A phenylalanine on a helix of the target, an ASCH domain-containing protein from Lewinellaceae, sat in the middle of the site, with a proline and a tryptophan beside it and several arginines around the edges. The binder was an antibody Fv. Every structure and outcome described here was predicted by computer, and none was measured.

Target sequence: MSKAASILPIPVKRESFDAILAGTKKEEYRAFSPFWISRLATVNDQGEIESLREYDIVRFRHGSSSNSRIMDVEFKKIVIEEYTDEPEDSEERYGFAIILGEVLQTENV

Starting Fv: VH: EVQLVESGGGLVQPGRSLKLSCLASGSTFSDSQMKWIRQAPGKGLEWVASIQEDADGKYYADTVKGRFTISRDNARNTLYLQMTSLRSEDTALYYCAALFEDEDGEWKEFWGPGTVVTVSS VL: EIVLTQSPTTMAASPGEKVTLNCLASSSVFYVTWYQQKSGASPKLWIYGASKLASGVPNRFSGSGSGTSYSLAISSMEAEDVATYYCLHTDMSQRETFGAGTKLELK

Modelled complex:
Amino acid sequence: MSKAASILPIPVKRESFDAILAGTKKEEYRAFSPFWISRLATVNDQGEIESLREYDIVRFRHGSSSNSRIMDVEFKKIVIEEYTDEPEDSEERYGFAIILGEVLQTENV
Amino acid sequence: EVQLVESGGGLVQPGRSLKLSCLASGSTFSDSQMKWIRQAPGKGLEWVASIQEDADGKYYADTVKGRFTISRDNARNTLYLQMTSLRSEDTALYYCAALFEDEDGEWKEFWGPGTVVTVSS
Amino acid sequence: EIVLTQSPTTMAASPGEKVTLNCLASSSVFYVTWYQQKSGASPKLWIYGASKLASGVPNRFSGSGSGTSYSLAISSMEAEDVATYYCLHTDMSQRETFGAGTKLELK
Repeated sequence: MSKAASILPIPVKRESFDAILAGTKKEEYRAFSPFWISRLATVNDQGEIESLREYDIVRFRHGSSSNSRIMDVEFKKIVIEEYTDEPEDSEERYGFAIILGEVLQTENV
Repeated sequence: EVQLVESGGGLVQPGRSLKLSCLASGSTFSDSQMKWIRQAPGKGLEWVASIQEDADGKYYADTVKGRFTISRDNARNTLYLQMTSLRSEDTALYYCAALFEDEDGEWKEFWGPGTVVTVSS
Repeated sequence: EIVLTQSPTTMAASPGEKVTLNCLASSSVFYVTWYQQKSGASPKLWIYGASKLASGVPNRFSGSGSGTSYSLAISSMEAEDVATYYCLHTDMSQRETFGAGTKLELK
């Protein structure tokens, strides 16, 4: 029995969608925010990040919901990046990078 | 433009139940994180519960955990709050809110006008 | 867990004055979110992220702070800025805490 593929849905700008589709952009970034922490990491009872989540597919969407372009891309991994140019207590000190593989399928492209 | 309309509020006795609804229009409901926030008369805002887009993540304030259940029906663009074991301190105007990141990376948040719940003997 | 203390509780300002509203967290947080609520209306998202203004918020507003101390500033008070302002923190476990609010009035 195979389990259903886990999908990480991500809205993107036209430029980012096109670059990922063309294979020239291999990483997508998101802020180190509670919203993304809940979707990209697991958190222990002390409020600390324990691990980074794993997915099978990153599903990119561009455009309005009725006519969105959709692209499923192989998920490779999530990493937390530290930006040492930012102050240590700044929310901009950290960010998520989502590492991408091959484009798997498209819809309305 | 997103529009949210809450309903289901009313006057109830302590210990009773109510189910609130929030109907969304003008947006992709299934892409939004949804929340219930309440405001007692003359008081500040209090977060009640949140639910992720796919309904797998549900989060509750300690004051309501075990008594309230948040849920959503993405096919009907409707958010729910099932309230049980109501107490007088649950008396408030209950808002629903929708939060999503648009394709430009900007966060959008829309609130309804709220529905009044009064818990009184 | 996190308590947000807003000060002052009530503030009055004349048109053109600079206004600063404070939000103190009981322990260090990455940022707070700000909401504006006018009398009789639903709250609106006002400032989010590090210091980003929500859509439609006038440029006279700004947000700043780090660690435990955060503020919302208005460079020049206008009558339409009369409202109650709330700060909000969302922790990594998705629990949300509002401050008690600062009521800003026109002097």

Numbering runs sequentially along each chain. Binder residues are marked heavy or light, and all others belong to the target.

In the starting model, that phenylalanine, F35, lay against heavy Q33 and heavy W107, while the light chain covered F32, P34 and I37. Heavy D31, heavy E53 and heavy E101 formed salt bridges with R61, R39 and R30, respectively. Each mutant was built on, and compared with, the best design so far, called the template.

Heavy F100L/E103A, in CDR-H3, scored far below the template. Heavy E103 had paired its backbone with that of K13 and hydrogen-bonded to the backbone of G63, whereas heavy F100 had no consistent target contact. The mutant could not be placed reliably on the target, so there were no new contacts to interpret.

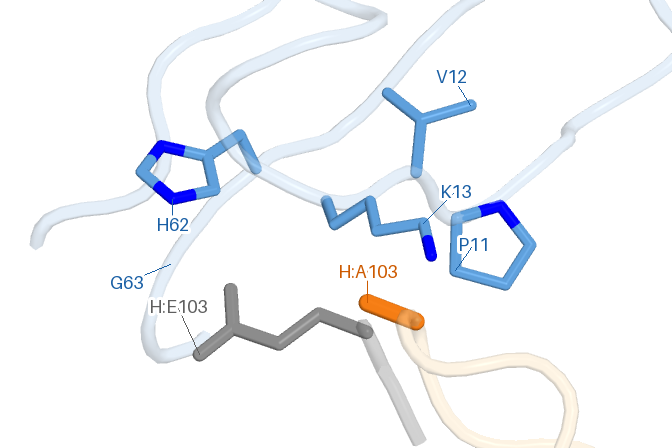
Heavy E103A near target K13, H62 and G63, with the old side chain in gray, the new one in orange and target residues in blue. The close-ups each come from a single predicted structure, whose polar contacts are dashed; the discussion ignores those that don't recur across predictions.

Heavy F100L alone also brought a large predicted loss, again without a reliable complex. This substitution was enough for a drop of that kind, leaving the effect of heavy E103A unknown. Target contacts did not explain it, but the aromatic ring may have supported the shape of CDR-H3 from within the antibody.

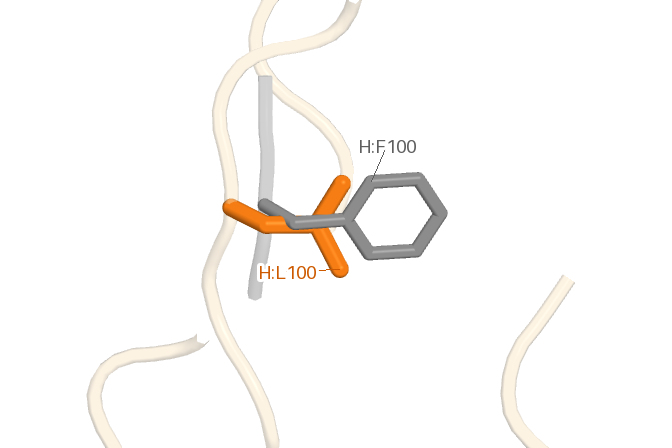
Heavy F100L, with no target residue close enough to be drawn.

With heavy E53F/A55G, in CDR-H2, the modelled interface improved greatly. Heavy E53 had formed a salt bridge with R39, while the new ring nestled among L8, P9, R39 and Y55, a patch whose nonpolar surfaces and flat arginine head plausibly suited an aromatic. Heavy position 55 made no lasting contact before or after, though glycine may have eased the loop's turn.

Nearby, heavy D54 gained a salt bridge with R53, and heavy D31 exchanged its bridge to R61 for contact with P9 and a backbone hydrogen bond to R39. Heavy E101 lost its bridge to R30, and heavy E103 its backbone pairing with K13. The gain could not be assigned to either substitution alone, and both were carried forward in the new template.

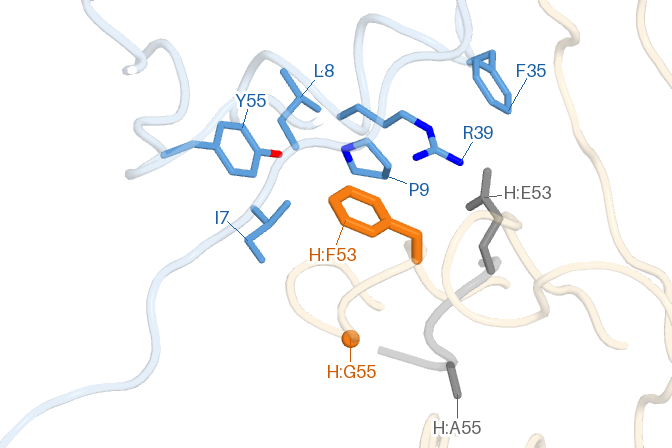
Heavy E53F/A55G with target L8, P9, R39 and Y55.

Light T90V, in CDR-L3, scored level with the template and was not kept. Threonine and valine are similar in shape, and both rested against P34, suggesting that the hydroxyl added little there.

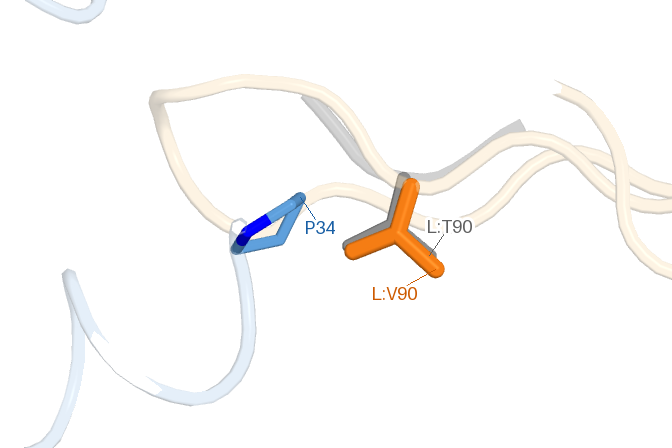
Light T90V beside target P34.

Heavy S32K, in CDR-H1, left the modelled interface essentially unchanged. Serine and lysine both only grazed R39, so the added positive charge was probably too peripheral to matter. The template stayed.

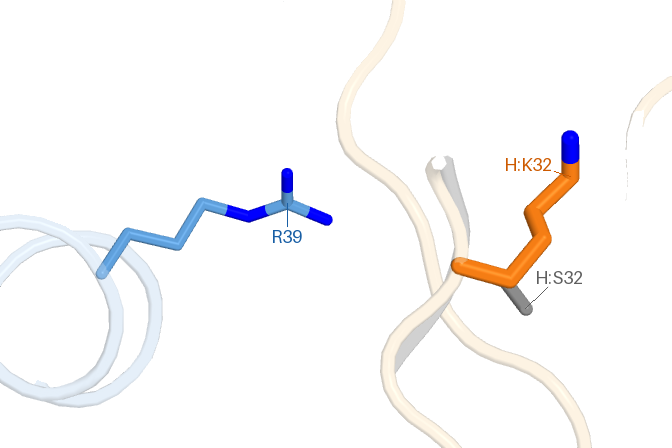
Heavy S32K beside target R39.

Heavy Q52S, in CDR-H2, gave neither a predicted gain nor a loss and was set aside. The glutamine had hydrogen-bonded to S38 and lain against S38 and R39, while the shorter serine only brushed S38 and R53. That hydrogen bond appeared dispensable, although new contacts from heavy D56 to R53 and light Q94 to P34 may have compensated.

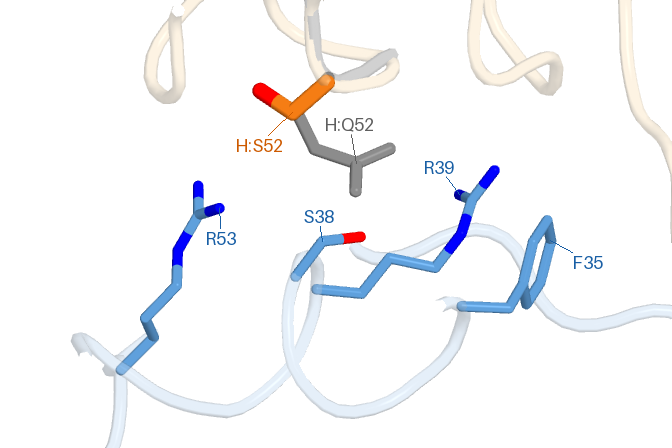
Heavy Q52S with target F35, S38, R39 and R53.

Heavy F53M with light S93L underperformed by a wide margin in silico. Methionine still reached P9 and R39, but not L8 or Y55, and heavy D31 lost its hold on P9 and R39. In CDR-L3, leucine replaced the serine's hydrogen bonds to the backbone of N44 and G47 with nonpolar contact at V43 and G47. Either the missing ring or the missing hydroxyl could have been responsible.

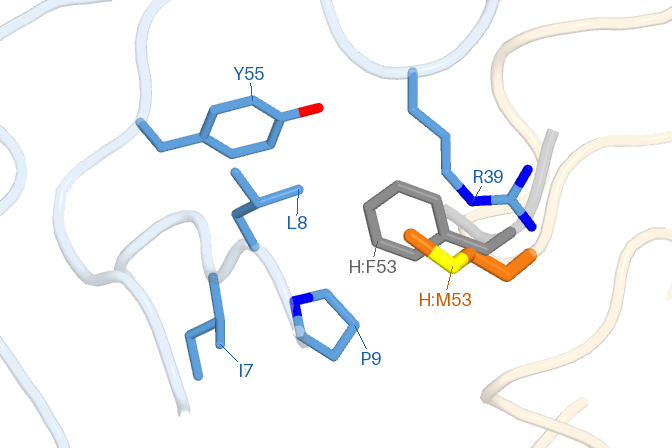
Heavy F53M with target L8, P9, R39 and Y55.

Heavy D54L/D104G produced a clear predicted loss. The aspartates had formed salt bridges with R53 and K13, respectively. The leucine found no stable partner and the glycine scarcely reached K13, while heavy Q52 slipped from S38 and R39. Removing acids opposite basic residues was a plausible cause, but their shares could not be separated.

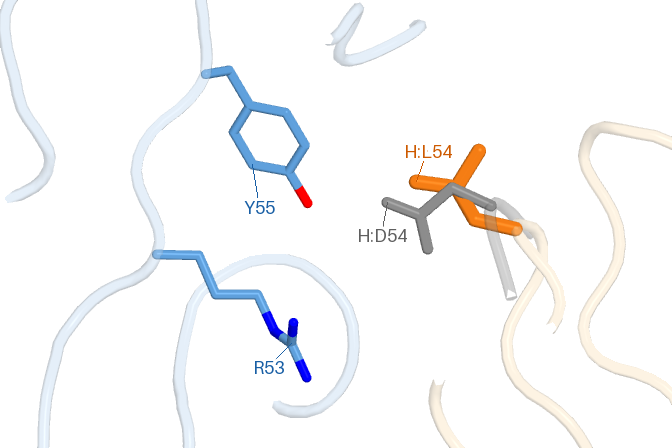
Heavy D54L with target R53 and Y55.

For heavy F53S/D54I, the modelled interface deteriorated. The serine hydrogen-bonded to R39, and the isoleucine took over much of the ring's patch by touching P9, R39 and Y55. However, the salt bridge to R53 was gone, as were the contacts of heavy D31 with P9 and R39. Moving the hydrophobic group along by one position apparently could not replace the ring and acid together.

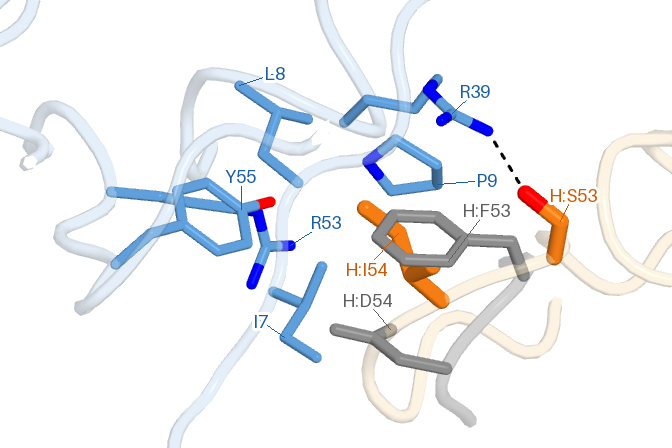
Heavy F53S/D54I with target P9, R39, R53 and Y55.

Heavy D54W scored below the template. Tryptophan lay against R39 and R53, but the salt bridge to R53 disappeared. As a single substitution, it gave more direct evidence for the aspartate: covering these arginines seemed to be worth less than pairing with a charge.

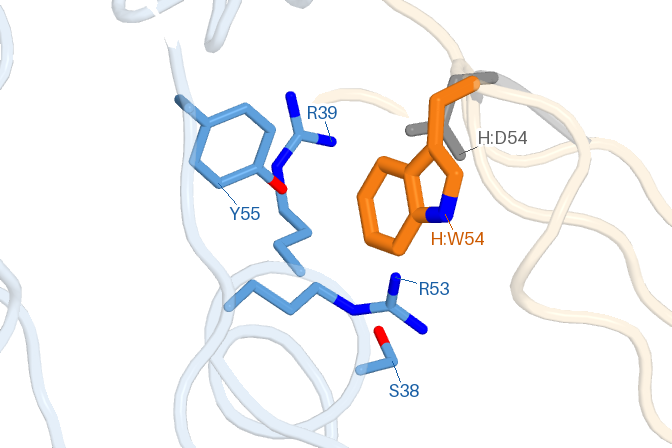
Heavy D54W with target S38, R39, R53 and Y55.

Heavy L99I, in CDR-H3, performed on a par with the template in silico and was not adopted. Both isomers contacted F35, which seemed to accept either branching pattern. Elsewhere, heavy E103 gained a hydrogen bond to the backbone of G63, and heavy D104 lost its salt bridge with K13.

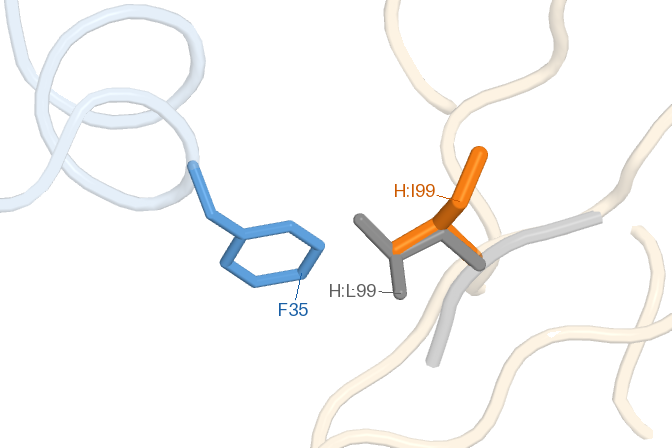
Heavy L99I beside target F35.

Heavy D54F resulted in a predicted loss. The ring touched R39, R53 and Y55 in place of the salt bridge, and the bridge from heavy D104 to K13 also dropped out. Leucine, isoleucine, tryptophan and phenylalanine at heavy position 54 had all appeared in weaker-scoring mutants, consistent with a preference for negative charge opposite R53.

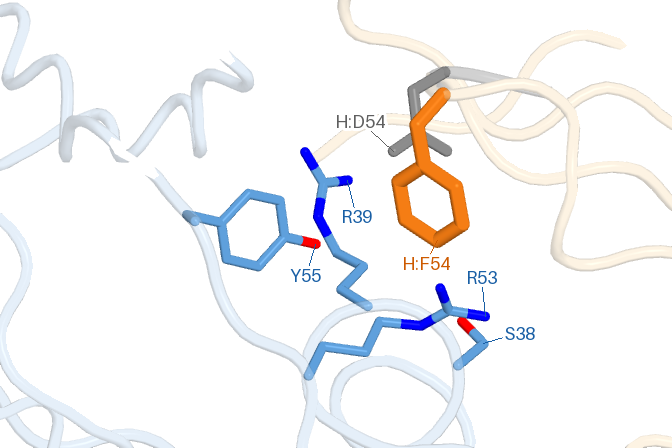
Heavy D54F with target S38, R39, R53 and Y55.

Heavy G105E, in CDR-H3, outperformed the template in silico. The glycine had made no consistent contact, whereas the glutamate lay along R30 and formed a salt bridge with it, the likely source of the gain. Heavy E103 also picked up a hydrogen bond to the backbone of G63. These changes apparently outweighed the loss of contact between heavy F53 and L8 and between heavy D104 and K13. The mutant became the template.

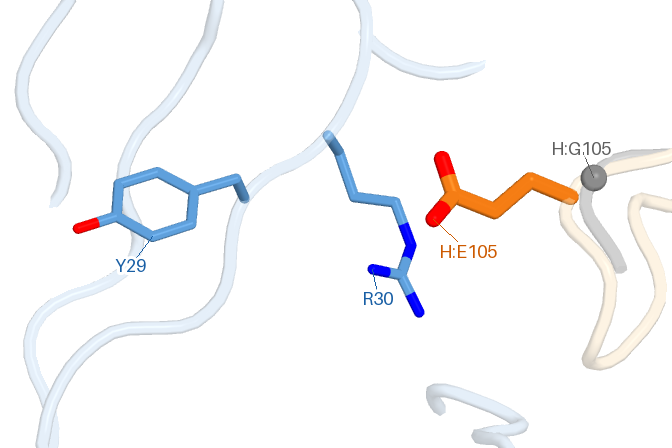
Heavy G105E with target Y29 and R30.

Heavy F100I/E103L scored below this template. Heavy F100 had just skimmed F35, and isoleucine did not hold even that contact. The leucine still touched P11 and lay near G63, but lost the glutamate's contact with V12 and its hydrogen bond to the G63 backbone. The earlier heavy F100L result made the missing ring a suspect, though the leucine may also have contributed.

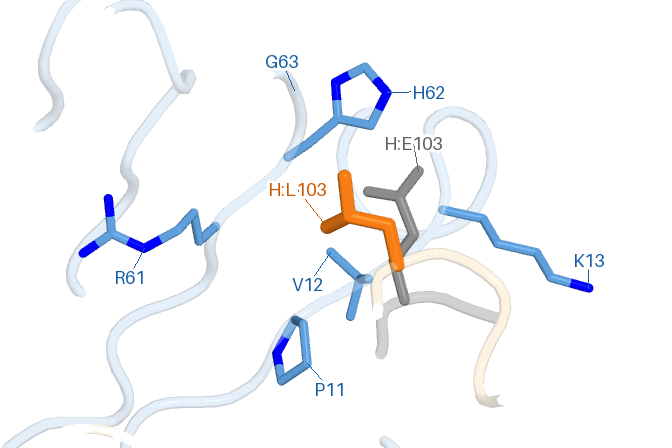
Heavy E103L with target P11, V12, K13 and G63.

With heavy Q52W and light R95K, the modelled interface deteriorated sharply. Tryptophan pressed against S38 and R53, giving up the glutamine's hydrogen bond to S38 and contact with R39, while heavy D56 lost a backbone hydrogen bond to R53. In CDR-L3, lysine failed to reproduce the arginine's hydrogen bond to the backbone of D45. Since serine had been tolerated at heavy position 52, crowding seemed likelier there than the lost S38 bond, but the light substitution could equally have caused the drop.

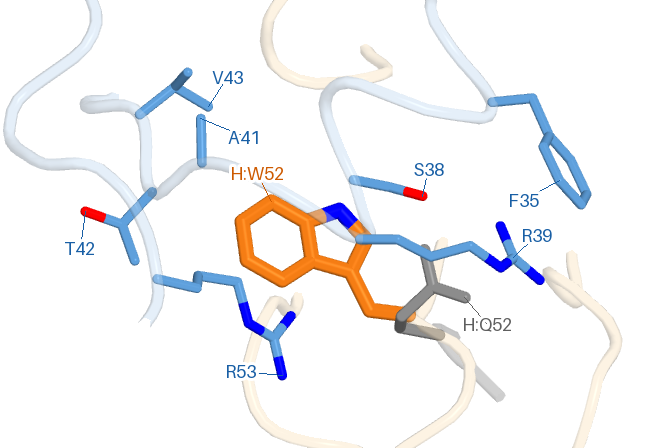
Heavy Q52W with target S38, R39, V43 and R53.

Heavy G57D, in CDR-H2, delivered a predicted gain. Where glycine had no regular partner, aspartate formed a salt bridge with R53, while heavy D56 gave up its own bridge and backbone hydrogen bond to that arginine. The new acid may simply have been better placed. Heavy Q52 also gained a hydrogen bond to the S38 backbone and light F30 a contact with F32, although heavy E105 came close to the like-charged E28. This substitution joined the template.

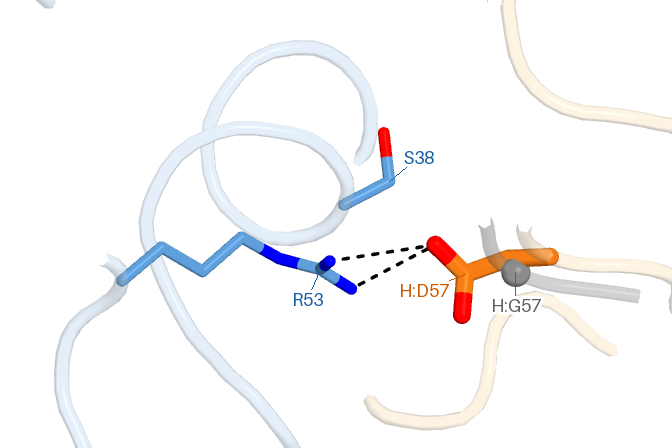
Heavy G57D with target S38 and R53.

Heavy Q33T, in CDR-H1, made no appreciable difference in silico and was not retained. The glutamine had only brushed S38 and R39, whereas threonine hydrogen-bonded to R39, as did heavy Q52 in this mutant. The contacts did not explain why these additions brought no gain.

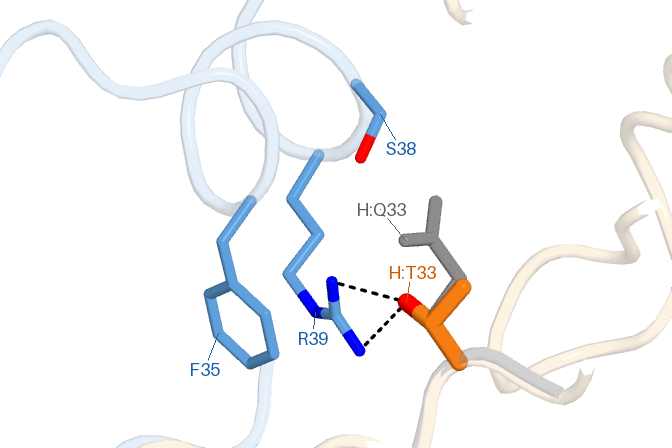
Heavy Q33T with target F35, S38 and R39.

The best design overall was therefore heavy E53F/A55G/G57D/G105E, with the light chain unchanged. It scored far above the starting Fv, and its interface was predicted with confidence.

Final Fv: VH: EVQLVESGGGLVQPGRSLKLSCLASGSTFSDSQMKWIRQAPGKGLEWVASIQFDGDDKYYADTVKGRFTISRDNARNTLYLQMTSLRSEDTALYYCAALFEDEDEEWKEFWGPGTVVTVSS VL: EIVLTQSPTTMAASPGEKVTLNCLASSSVFYVTWYQQKSGASPKLWIYGASKLASGVPNRFSGSGSGTSYSLAISSMEAEDVATYYCLHTDMSQRETFGAGTKLELK

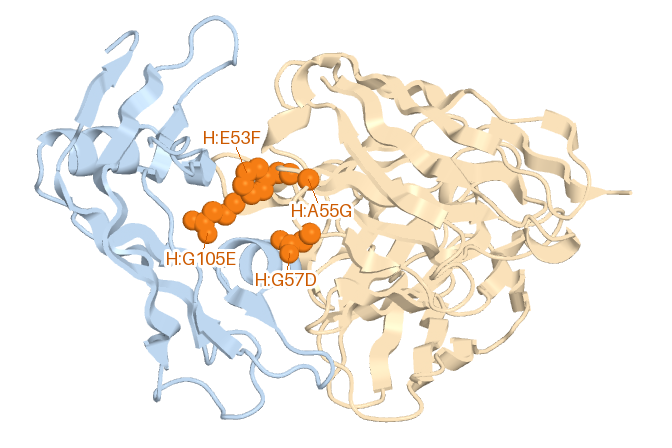
The final complex, with the target in pale blue, the binder in pale orange and side chains that differ from the start as orange spheres.

Taken together, the predictions favored a nonpolar center bordered by acids facing the target's arginines. In the final model, heavy L99 and heavy W107 covered F35, and light F30, light Y31, light T90 and light M92 spread over F32, P34 and I37. Similar-sized replacements were tolerated at heavy 99 and light 90. The patch around P9 and R39 appeared to suit an aromatic at heavy 53, here accompanied by glycine at heavy 55, although that ring was never tested alone.

At the rim, the clearest predicted gains from single substitutions came from aspartate at heavy 57, opposite R53, and glutamate at heavy 105, which shared R30 with heavy E101. Heavy D31 paired with R61, and light K52 with E91. The predictions also favored keeping aspartate at heavy 54 and phenylalanine at heavy 100, though neither was among the final model's main contacts.

The substitutions to avoid, on these predictions, were hydrophobic residues at heavy 54 and aliphatic ones at heavy 100. Paired mutants argued more tentatively against bulk at heavy 52 and against removing the hydrogen bonds that heavy E103, light S93 and light R95 made to the target's backbone.